Interviewer: The target is an acylphosphatase from Lactobacillales: MKAVKIIVKGLVQGVGFRYTTKMLADELKIKGKVVNMPDGSVYIEAQSTDEASLEQFIAGVESSPSPAGRVDEMEVSEMKPKEYSRFSVIYR

The starting design is an 81-residue minibinder: SDEEFIDGLEMLIDFYGGPENELAKKPAEKFLKLIDESPAADIFTKEEKEFLKKAARKVIENKPLTEKEINKLIDFLERLQ

Predicted complex (target, then binder):
């Protein structure tokens, strides 16, 4: 199983970015979470046993899953897999 | 359905401001109807339903929601779960 942290900056809050990120994750069977950060960025943890699906997820996030959004910067780093049973939007 | 109402509320929480977005407009218009039609909305008072309608209209009109309005929408979502 491979897991990554993703930090995205741009027009990514208030434009359906978390909602559409979850839709993409569910389609690709990615587990993890997405949350808005106070600095205006979006933080994502994503993991999969299928490395190709995880790469497709990363590419979809970079292109913005929301047509109303725009990703200006994206940082991806490896992380230790966690005990995620689903992909969740975190509102608080 | 209850699922459709909850999906609409989640969408409002995530589309609270910014440029015109066809992705949000139709779901917000559908949500506006569901406030009066969905059994899931029966837990809300008239005043709470008017708040939900106002929030949906602001999203349709590309007007930003305030942080206070967003927090109240999240509170409503939590009451449904």
């Amino acid at each position: 199983m491979k897991a990554v942290k993703i930090i995205v900056k741009g027009l990514v809050q208030g434009v359906g970015f978390r909602y559409t990120t979850k839709m993409l994750a569910d389609e690709l069977k990615i587990k993890g979470k997405v949350v808005n950060m106070p600095d205006g960025s979006v933080y994502i943890e994503a993991q999969s046993t299928d490395e190709a699906s995880l790469e497709q997820f990363i590419a979809g996030v970079e292109s913005s899953p929301s047509p109303a959004g725009r990703v200006d910067e994206m940082e991806v780093s490896e992380m230790k897999p966690k005990e995620y049973s689903r992909f969740s939007v975190i509102y608080r | 359905s209850d699922e459709e109402f909850i999906d609409g509320l989640e969408m409002l929480i995530d589309f609270y401001g910014g440029p015109e977005n066809e992705l949000a407009k139709k779901p917000a218009e559908k949500f506006l109807k569901l406030i009066d039609e969905s059994p899931a909305a029966d837990i809300f008072t008239k005043e709470e339903k008017e708040f939900l309608k106002k929030a949906a209209r602001k999203v349709i009109e590309n007007k930003p929601l305030t942080e206070k309005e967003i927090n109240k929408l999240i509170d409503f979502l939590e009451r449904l779960q």

What does the site look like?

Designer: A target loop, Q13 to G16, leads into a helix carrying F17, R18, Y19, T20 and K22. Nearby are the target's N36, its S66 to A68 loop, and V89, Y91 and R92 at its chain end. All structures and binding outcomes here are computed predictions, not measurements.

Interviewer: With E to M at position 10 and M to F at position 11 of the binder, is binding tightened or loosened?

Designer: Tightened, the prediction says, and this mutant becomes the baseline. The starting design has no reliable placement on the target. Now M10, in the binder's first helix, rests against target Y19, K22, V89 and Y91, while binder F11 also meets Y19. Hydrophobic side chains plausibly suit this largely nonpolar patch, though neither mutation can take sole credit.

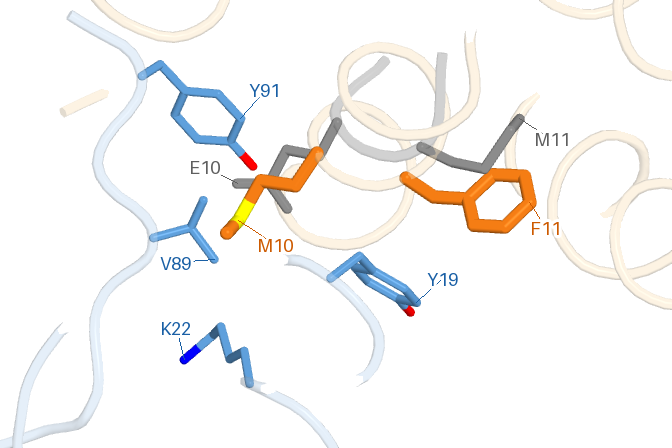
E to M at position 10 and M to F at position 11, with old side chains gray, new ones orange, and target Y19, K22, V89 and Y91 blue. Each close-up shows one of several predicted models, with close polar atoms joined by dashes; the text counts only contacts that most of the models share.

Interviewer: How does binding shift, if at all, with D to T at position 14?

Designer: It is predicted to shift sharply downward, so D14 stays. This binder aspartate hydrogen bonds to the backbone of target F17, R18 and Y19, forms a salt bridge with R18, and pairs its own backbone with target V15 and G16. The mutant has no dependable pose. Threonine probably cannot replace a carboxylate nestled among backbone amides beside a positive charge.

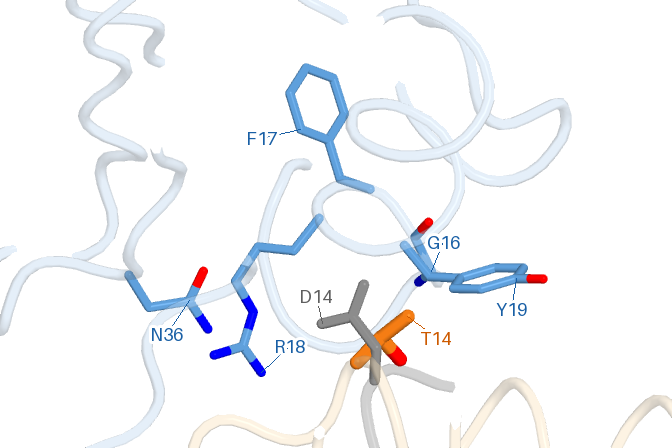
D to T at position 14, with target G16, F17, R18, Y19 and N36.

Interviewer: Does E to D at position 78 impair binding?

Designer: No, predicted binding is left about intact, and the baseline keeps E78. Either acid, in the binder's fifth helix, makes a salt bridge to target R92.

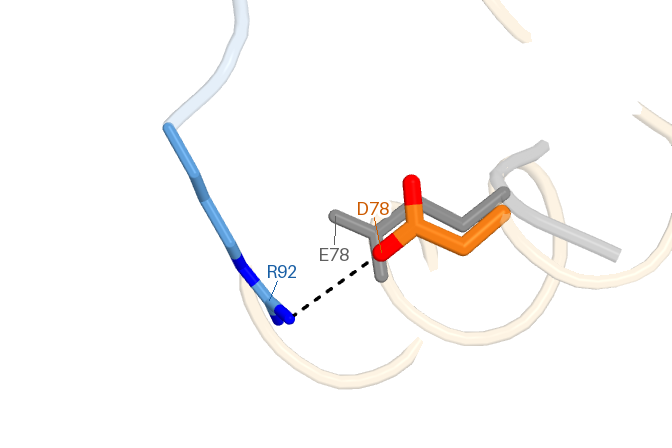
E to D at position 78, with target R92.

Interviewer: Before I order L to F at position 23 with N to D at position 71, do they hurt binding?

Designer: No, they are predicted to help, and both are kept. Binder residue 23, in the second helix, still lies against target P67, and binder residue 71 retains its backbone hydrogen bond to target R92. Binder M10 loses touch with target Y91. An aromatic ring may suit the proline, or an acid the arginine, but the contacts don't settle it.

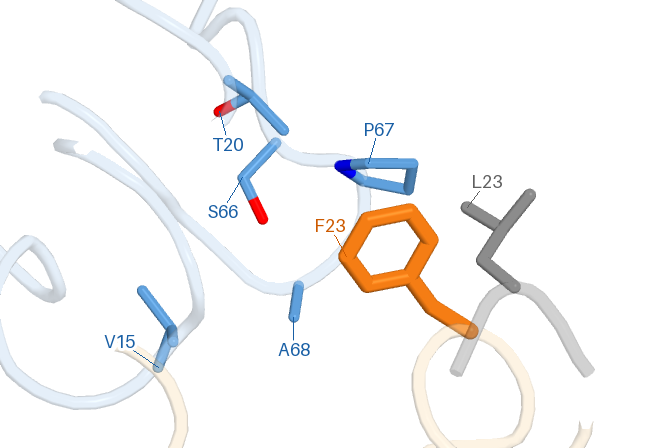
L to F at position 23, with target V15, T20, S66, P67 and A68.

Interviewer: Will the target be bound less tightly after M to Q at position 10, F to N at position 15 and Y to W at position 16?

Designer: Yes, far less tightly in the prediction, so all three are dropped. In the baseline, M10 touches target Y19 and K22, binder F15 touches target V15 and A68, and binder Y16 hydrogen bonds to target G14. The mutant finds no convincing placement, perhaps because two hydrophobic side chains turn polar.

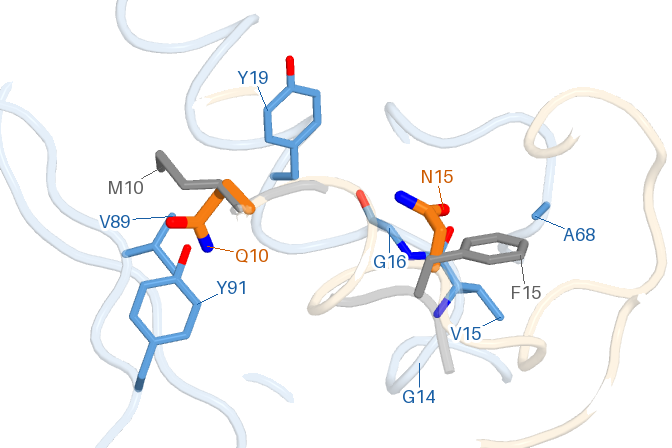
M to Q at position 10 and F to N at position 15, laid onto the baseline pose, with target V15, Y19 and A68.

Interviewer: Would you call the binder stronger or weaker with N to S at position 21?

Designer: Stronger, as modelled, and S21 joins the baseline. The asparagine in this binder loop presses against target A68, whereas serine only grazes it. A smaller residue may simply fit more comfortably.

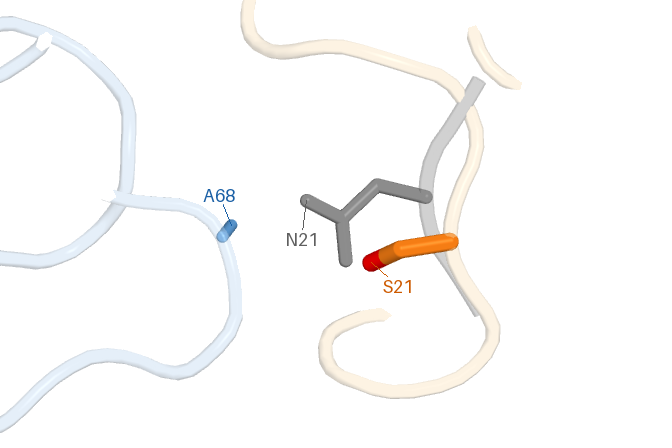
N to S at position 21, with target A68.

Interviewer: Take F to Y at position 15, Y to I at position 16 and P to K at position 19. Is binding tightened or loosened?

Designer: Greatly loosened, by the look of the prediction, so the baseline stands. Binder residue 15 keeps target V15 but loses A68. Isoleucine preserves the backbone bond to target G14 but not the hydrogen bond to N36. Lysine gives up proline's contact with target L11, and binder D14 stops packing against target Y19. Any of these losses could contribute.

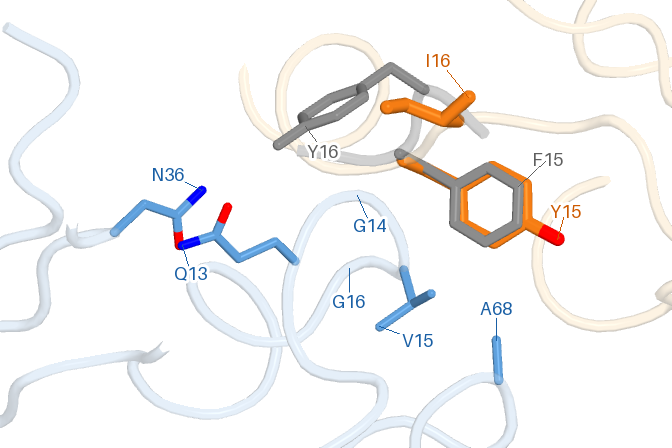
F to Y at position 15 and Y to I at position 16, with target G14, V15, N36 and A68.

Interviewer: Which way, if any, does binding shift with F to M at position 11 and P to W at position 19?

Designer: Downward, as computed, and neither is kept. Methionine still meets target Y19, and tryptophan trades target L11 for G14 and V15. Binder F15 gains target G16, but binder Y16 loses its hydrogen bonds to target G14 and N36. The bulky tryptophan may be displacing the binder loop.

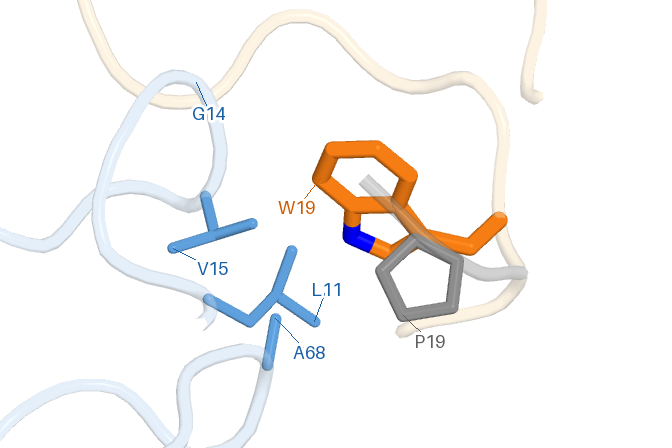
P to W at position 19, with target L11, G14, V15 and A68.

Interviewer: Do F to Y at position 11 and E to G at position 78 impair binding?

Designer: Yes, predicted binding is badly impaired, so both are discarded. The baseline residues engage target Y19 and R92, respectively, while the mutant cannot be placed reliably. A hydroxyl may be costly to bury, or glycine may weaken the helix.

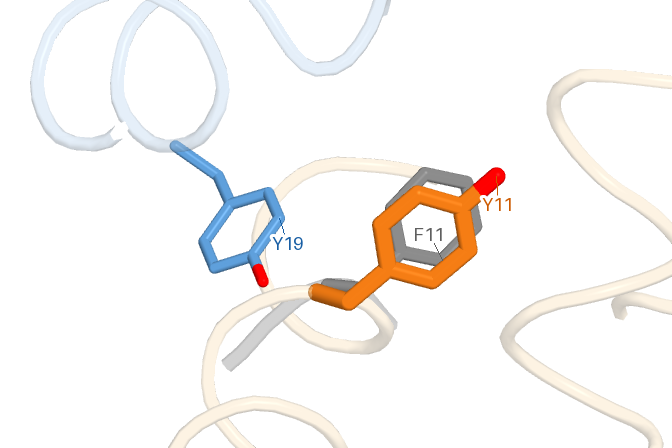
F to Y at position 11, with target Y19.

Interviewer: Before F to D at position 15 and E to K at position 78 go on the order sheet, do they hurt?

Designer: Yes, modelled binding suffers greatly, and the baseline is unchanged. No trustworthy pose remains. An acid replaces the ring beside nonpolar target V15 and A68, and a positive charge replaces the acid facing target R92. Either mismatch could be responsible.

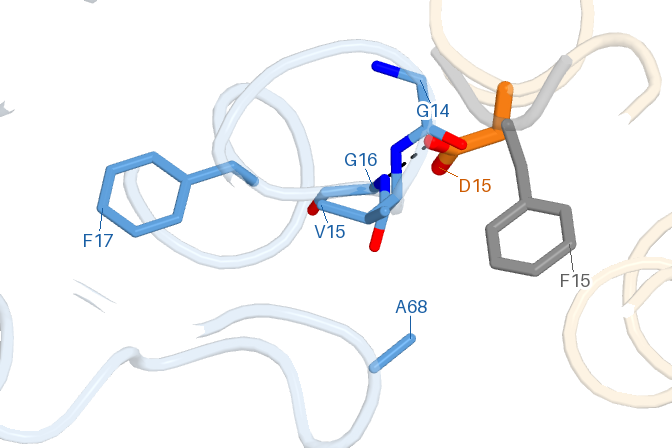
F to D at position 15, with target G14, V15, G16, F17 and A68.

Interviewer: Will the target be held less tightly after D to G at position 14?

Designer: Yes, much less tightly, the prediction says, so D14 stays. Glycine offers no side chain to the target's F17 to Y19 backbone or to the charge on R18, and the mutant has no settled pose. As with threonine, the missing carboxylate is the likely cause.

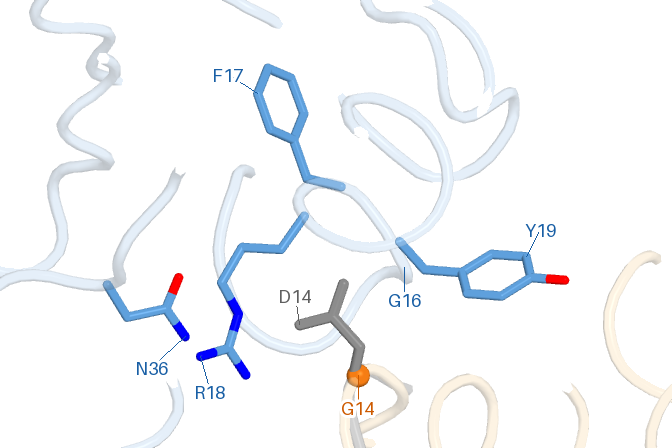
D to G at position 14, laid onto the baseline pose, with target G16, F17, R18 and Y19.

Interviewer: Does P to G at position 27 make a stronger or weaker binder?

Designer: A stronger one is predicted, and G27 is carried forward. Neither residue touches the target consistently, though binder F15 swaps target A68 for G16. Removing proline from the second helix may let the binder settle differently.

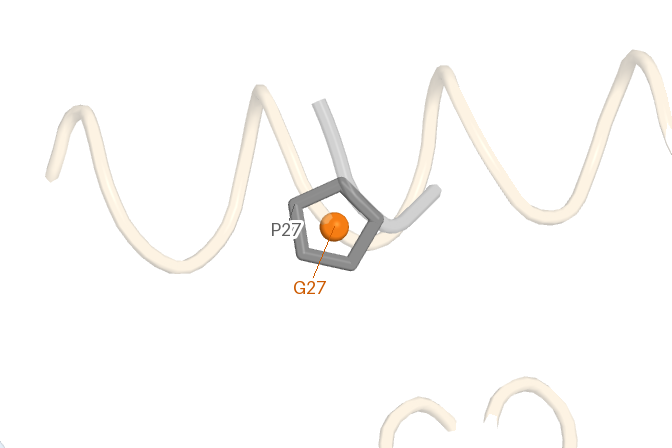
P to G at position 27, with no target residue close enough to draw.

Interviewer: With D to N at position 7, F to E at position 11 and L to F at position 77, does binding tighten or loosen?

Designer: It is expected to loosen, so none is kept. Binder residue 7 makes fuller contact with target Y19 and M23, while binder residues 11 and 77 still meet target Y19 and Y91, respectively. Binder M10 gains a backbone hydrogen bond to target Y91, and binder P19 reaches target V15. However, binder Y16 lets go of target G14 and N36, which may outweigh those gains.

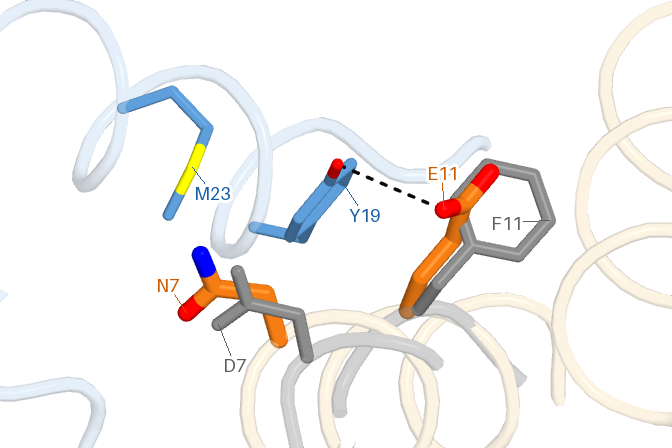
D to N at position 7 and F to E at position 11, with target Y19 and M23.

Interviewer: How does binding shift, if at all, with D to N at position 2, D to E at position 36 and N to G at position 62?

Designer: Upward in the prediction, and all three enter the baseline. None of these positions has a lasting target contact, so the effect is presumably indirect. Binder D7 now packs against and hydrogen bonds to target Y19, and binder G17 pairs backbones with target G14, while binder P19 leaves target L11.

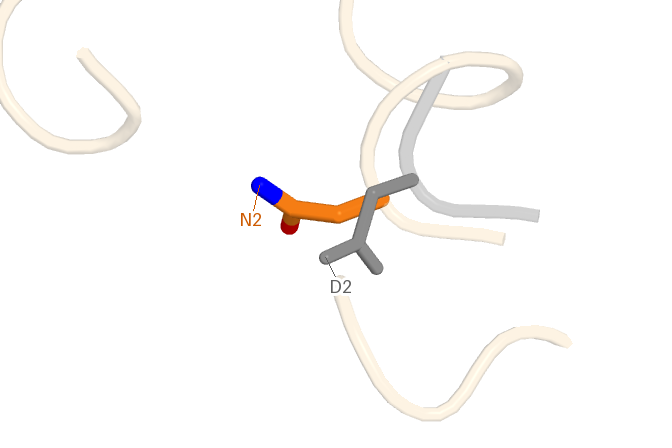
D to N at position 2, with no target residue close enough to draw.

Interviewer: On this baseline, does E to D at position 78 impair binding?

Designer: Yes, computed binding is impaired, so E78 remains. Both acids still bridge to target R92, leaving the drop unexplained. A mutation that looks neutral on one baseline need not be neutral on another.

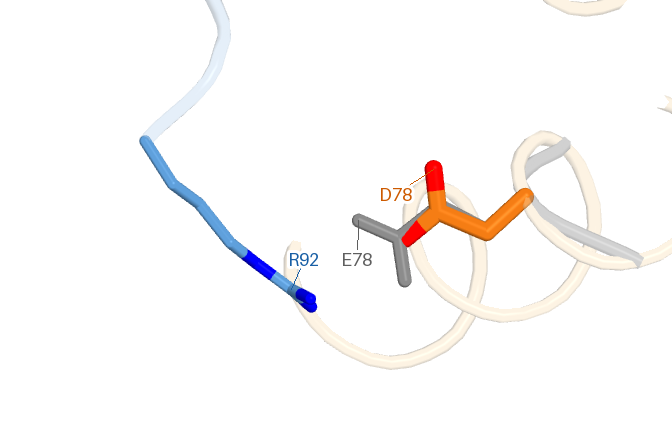
E to D at position 78, beside target R92.

Interviewer: Before I order E to D at position 20, does it hurt binding?

Designer: No, it is actually predicted to help, and D20 is adopted. Neither acid in this binder loop contacts the target steadily, so the contacts offer no explanation.

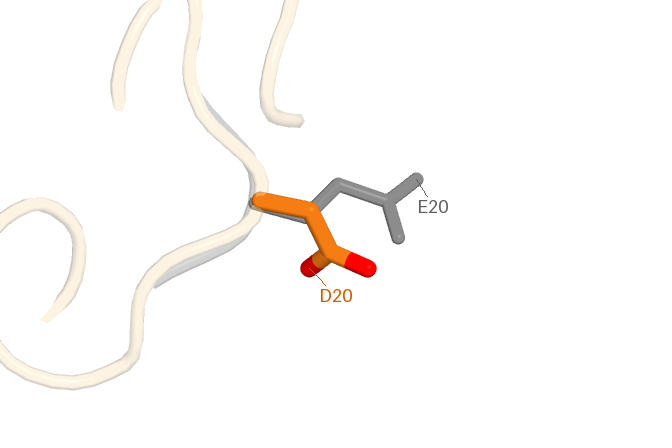
E to D at position 20, with no target residue close enough to draw.

Interviewer: Will the target be bound less tightly after Y to H at position 16?

Designer: No, about equally tightly as modelled, and the baseline keeps Y16. Histidine still touches target G14 but loses the contact with target Q13 and the hydrogen bonds to G14 and N36. Those bonds appear dispensable here, which cautions against blaming earlier declines on their loss alone.

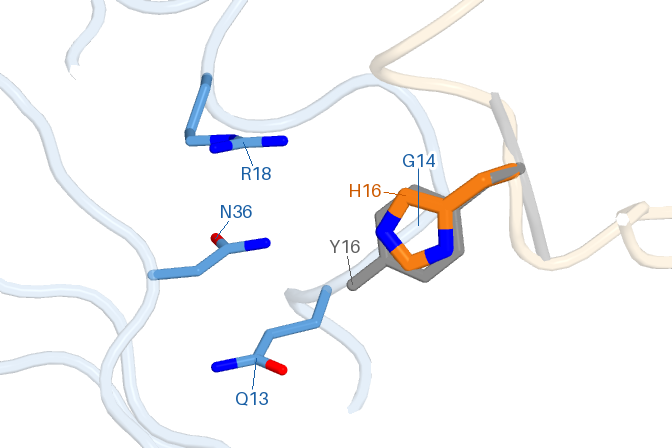
Y to H at position 16, with target Q13, G14, R18 and N36.

Interviewer: Would E to N at position 78 give a stronger or weaker binder?

Designer: Neither; predicted binding is comparable, and E78 stays. Target R92 loses its salt bridges to binder residues 78 and 75, plus its backbone hydrogen bond with binder D71. That suggests this polar cluster adds little net strength.

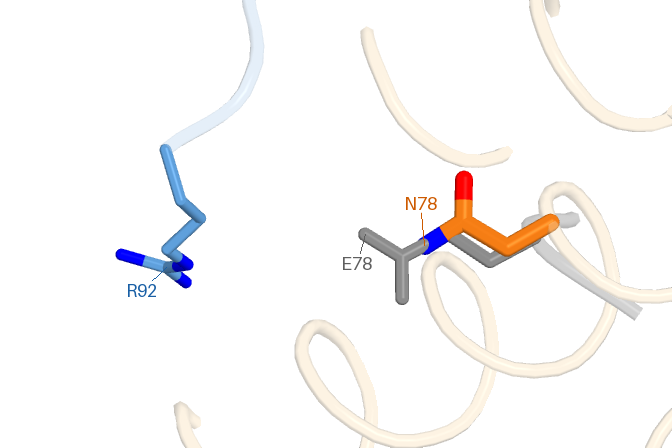
E to N at position 78, with target R92.

Interviewer: With D to Y at position 14 and Y to A at position 16, is binding tightened or loosened?

Designer: Severely loosened, according to the prediction, and both are rejected. No credible pose emerges. The mutant lacks both the carboxylate that grips target F17 to Y19 and the ring beside target Q13 and G14. The single mutations at position 14 suggest that losing aspartate could be enough.

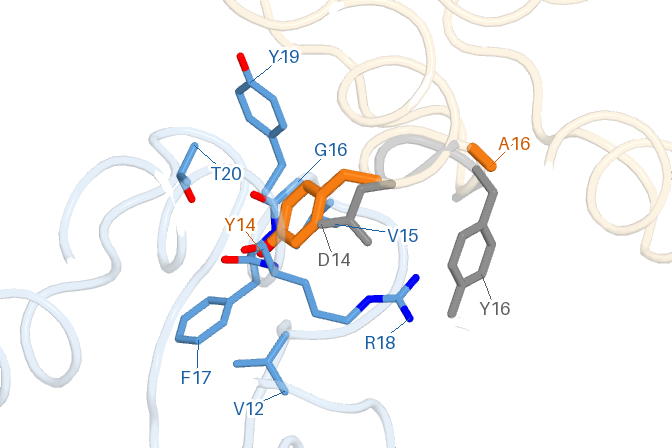
D to Y at position 14 and Y to A at position 16, laid onto the baseline pose, with target V12 and V15 through T20.

Interviewer: Which design is best overall?

Designer: The baseline that takes in D20, predicted to bind far better than the start. It also carries the new residues N2, M10, F11, S21, F23, G27, E36, G62 and D71.

Its sequence is: SNEEFIDGLMFLIDFYGGPDSEFAKKGAEKFLKLIEESPAADIFTKEEKEFLKKAARKVIEGKPLTEKEIDKLIDFLERLQ

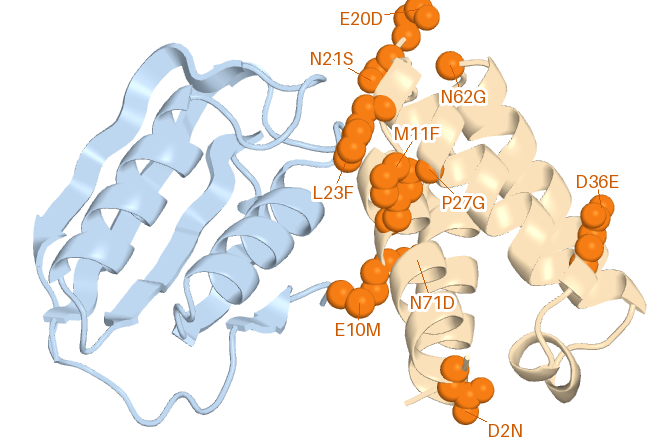
The whole final complex, with the target pale blue, the binder pale orange and side chains that differ from the start as orange spheres.

Interviewer: So what does this target want from a binder?

Designer: Above all, the predictions favor aspartate at binder position 14, facing the target's F17 to Y19 backbone and the charge of R18. Around it they favor hydrophobic side chains: binder M10 and F11 on target Y19, binder F15 on target V15 and G16, and binder F23 on target T20 and P67. Those preferences rest on combined mutations. Binder I13, I74 and L77 also cover target Y91, though their separate contributions are unknown.

Beside target G14, binder position 16 accepts tyrosine or histidine. Near target R92, position 78 accepts glutamate or asparagine, while aspartate depends on the baseline. Away from the main contacts, binder D20, S21 and G27 each improve predicted binding.

The predictions argue against replacing binder D14, and more tentatively against polar residues at positions 10, 11 and 15, large replacements for P19, and glycine or lysine at position 78.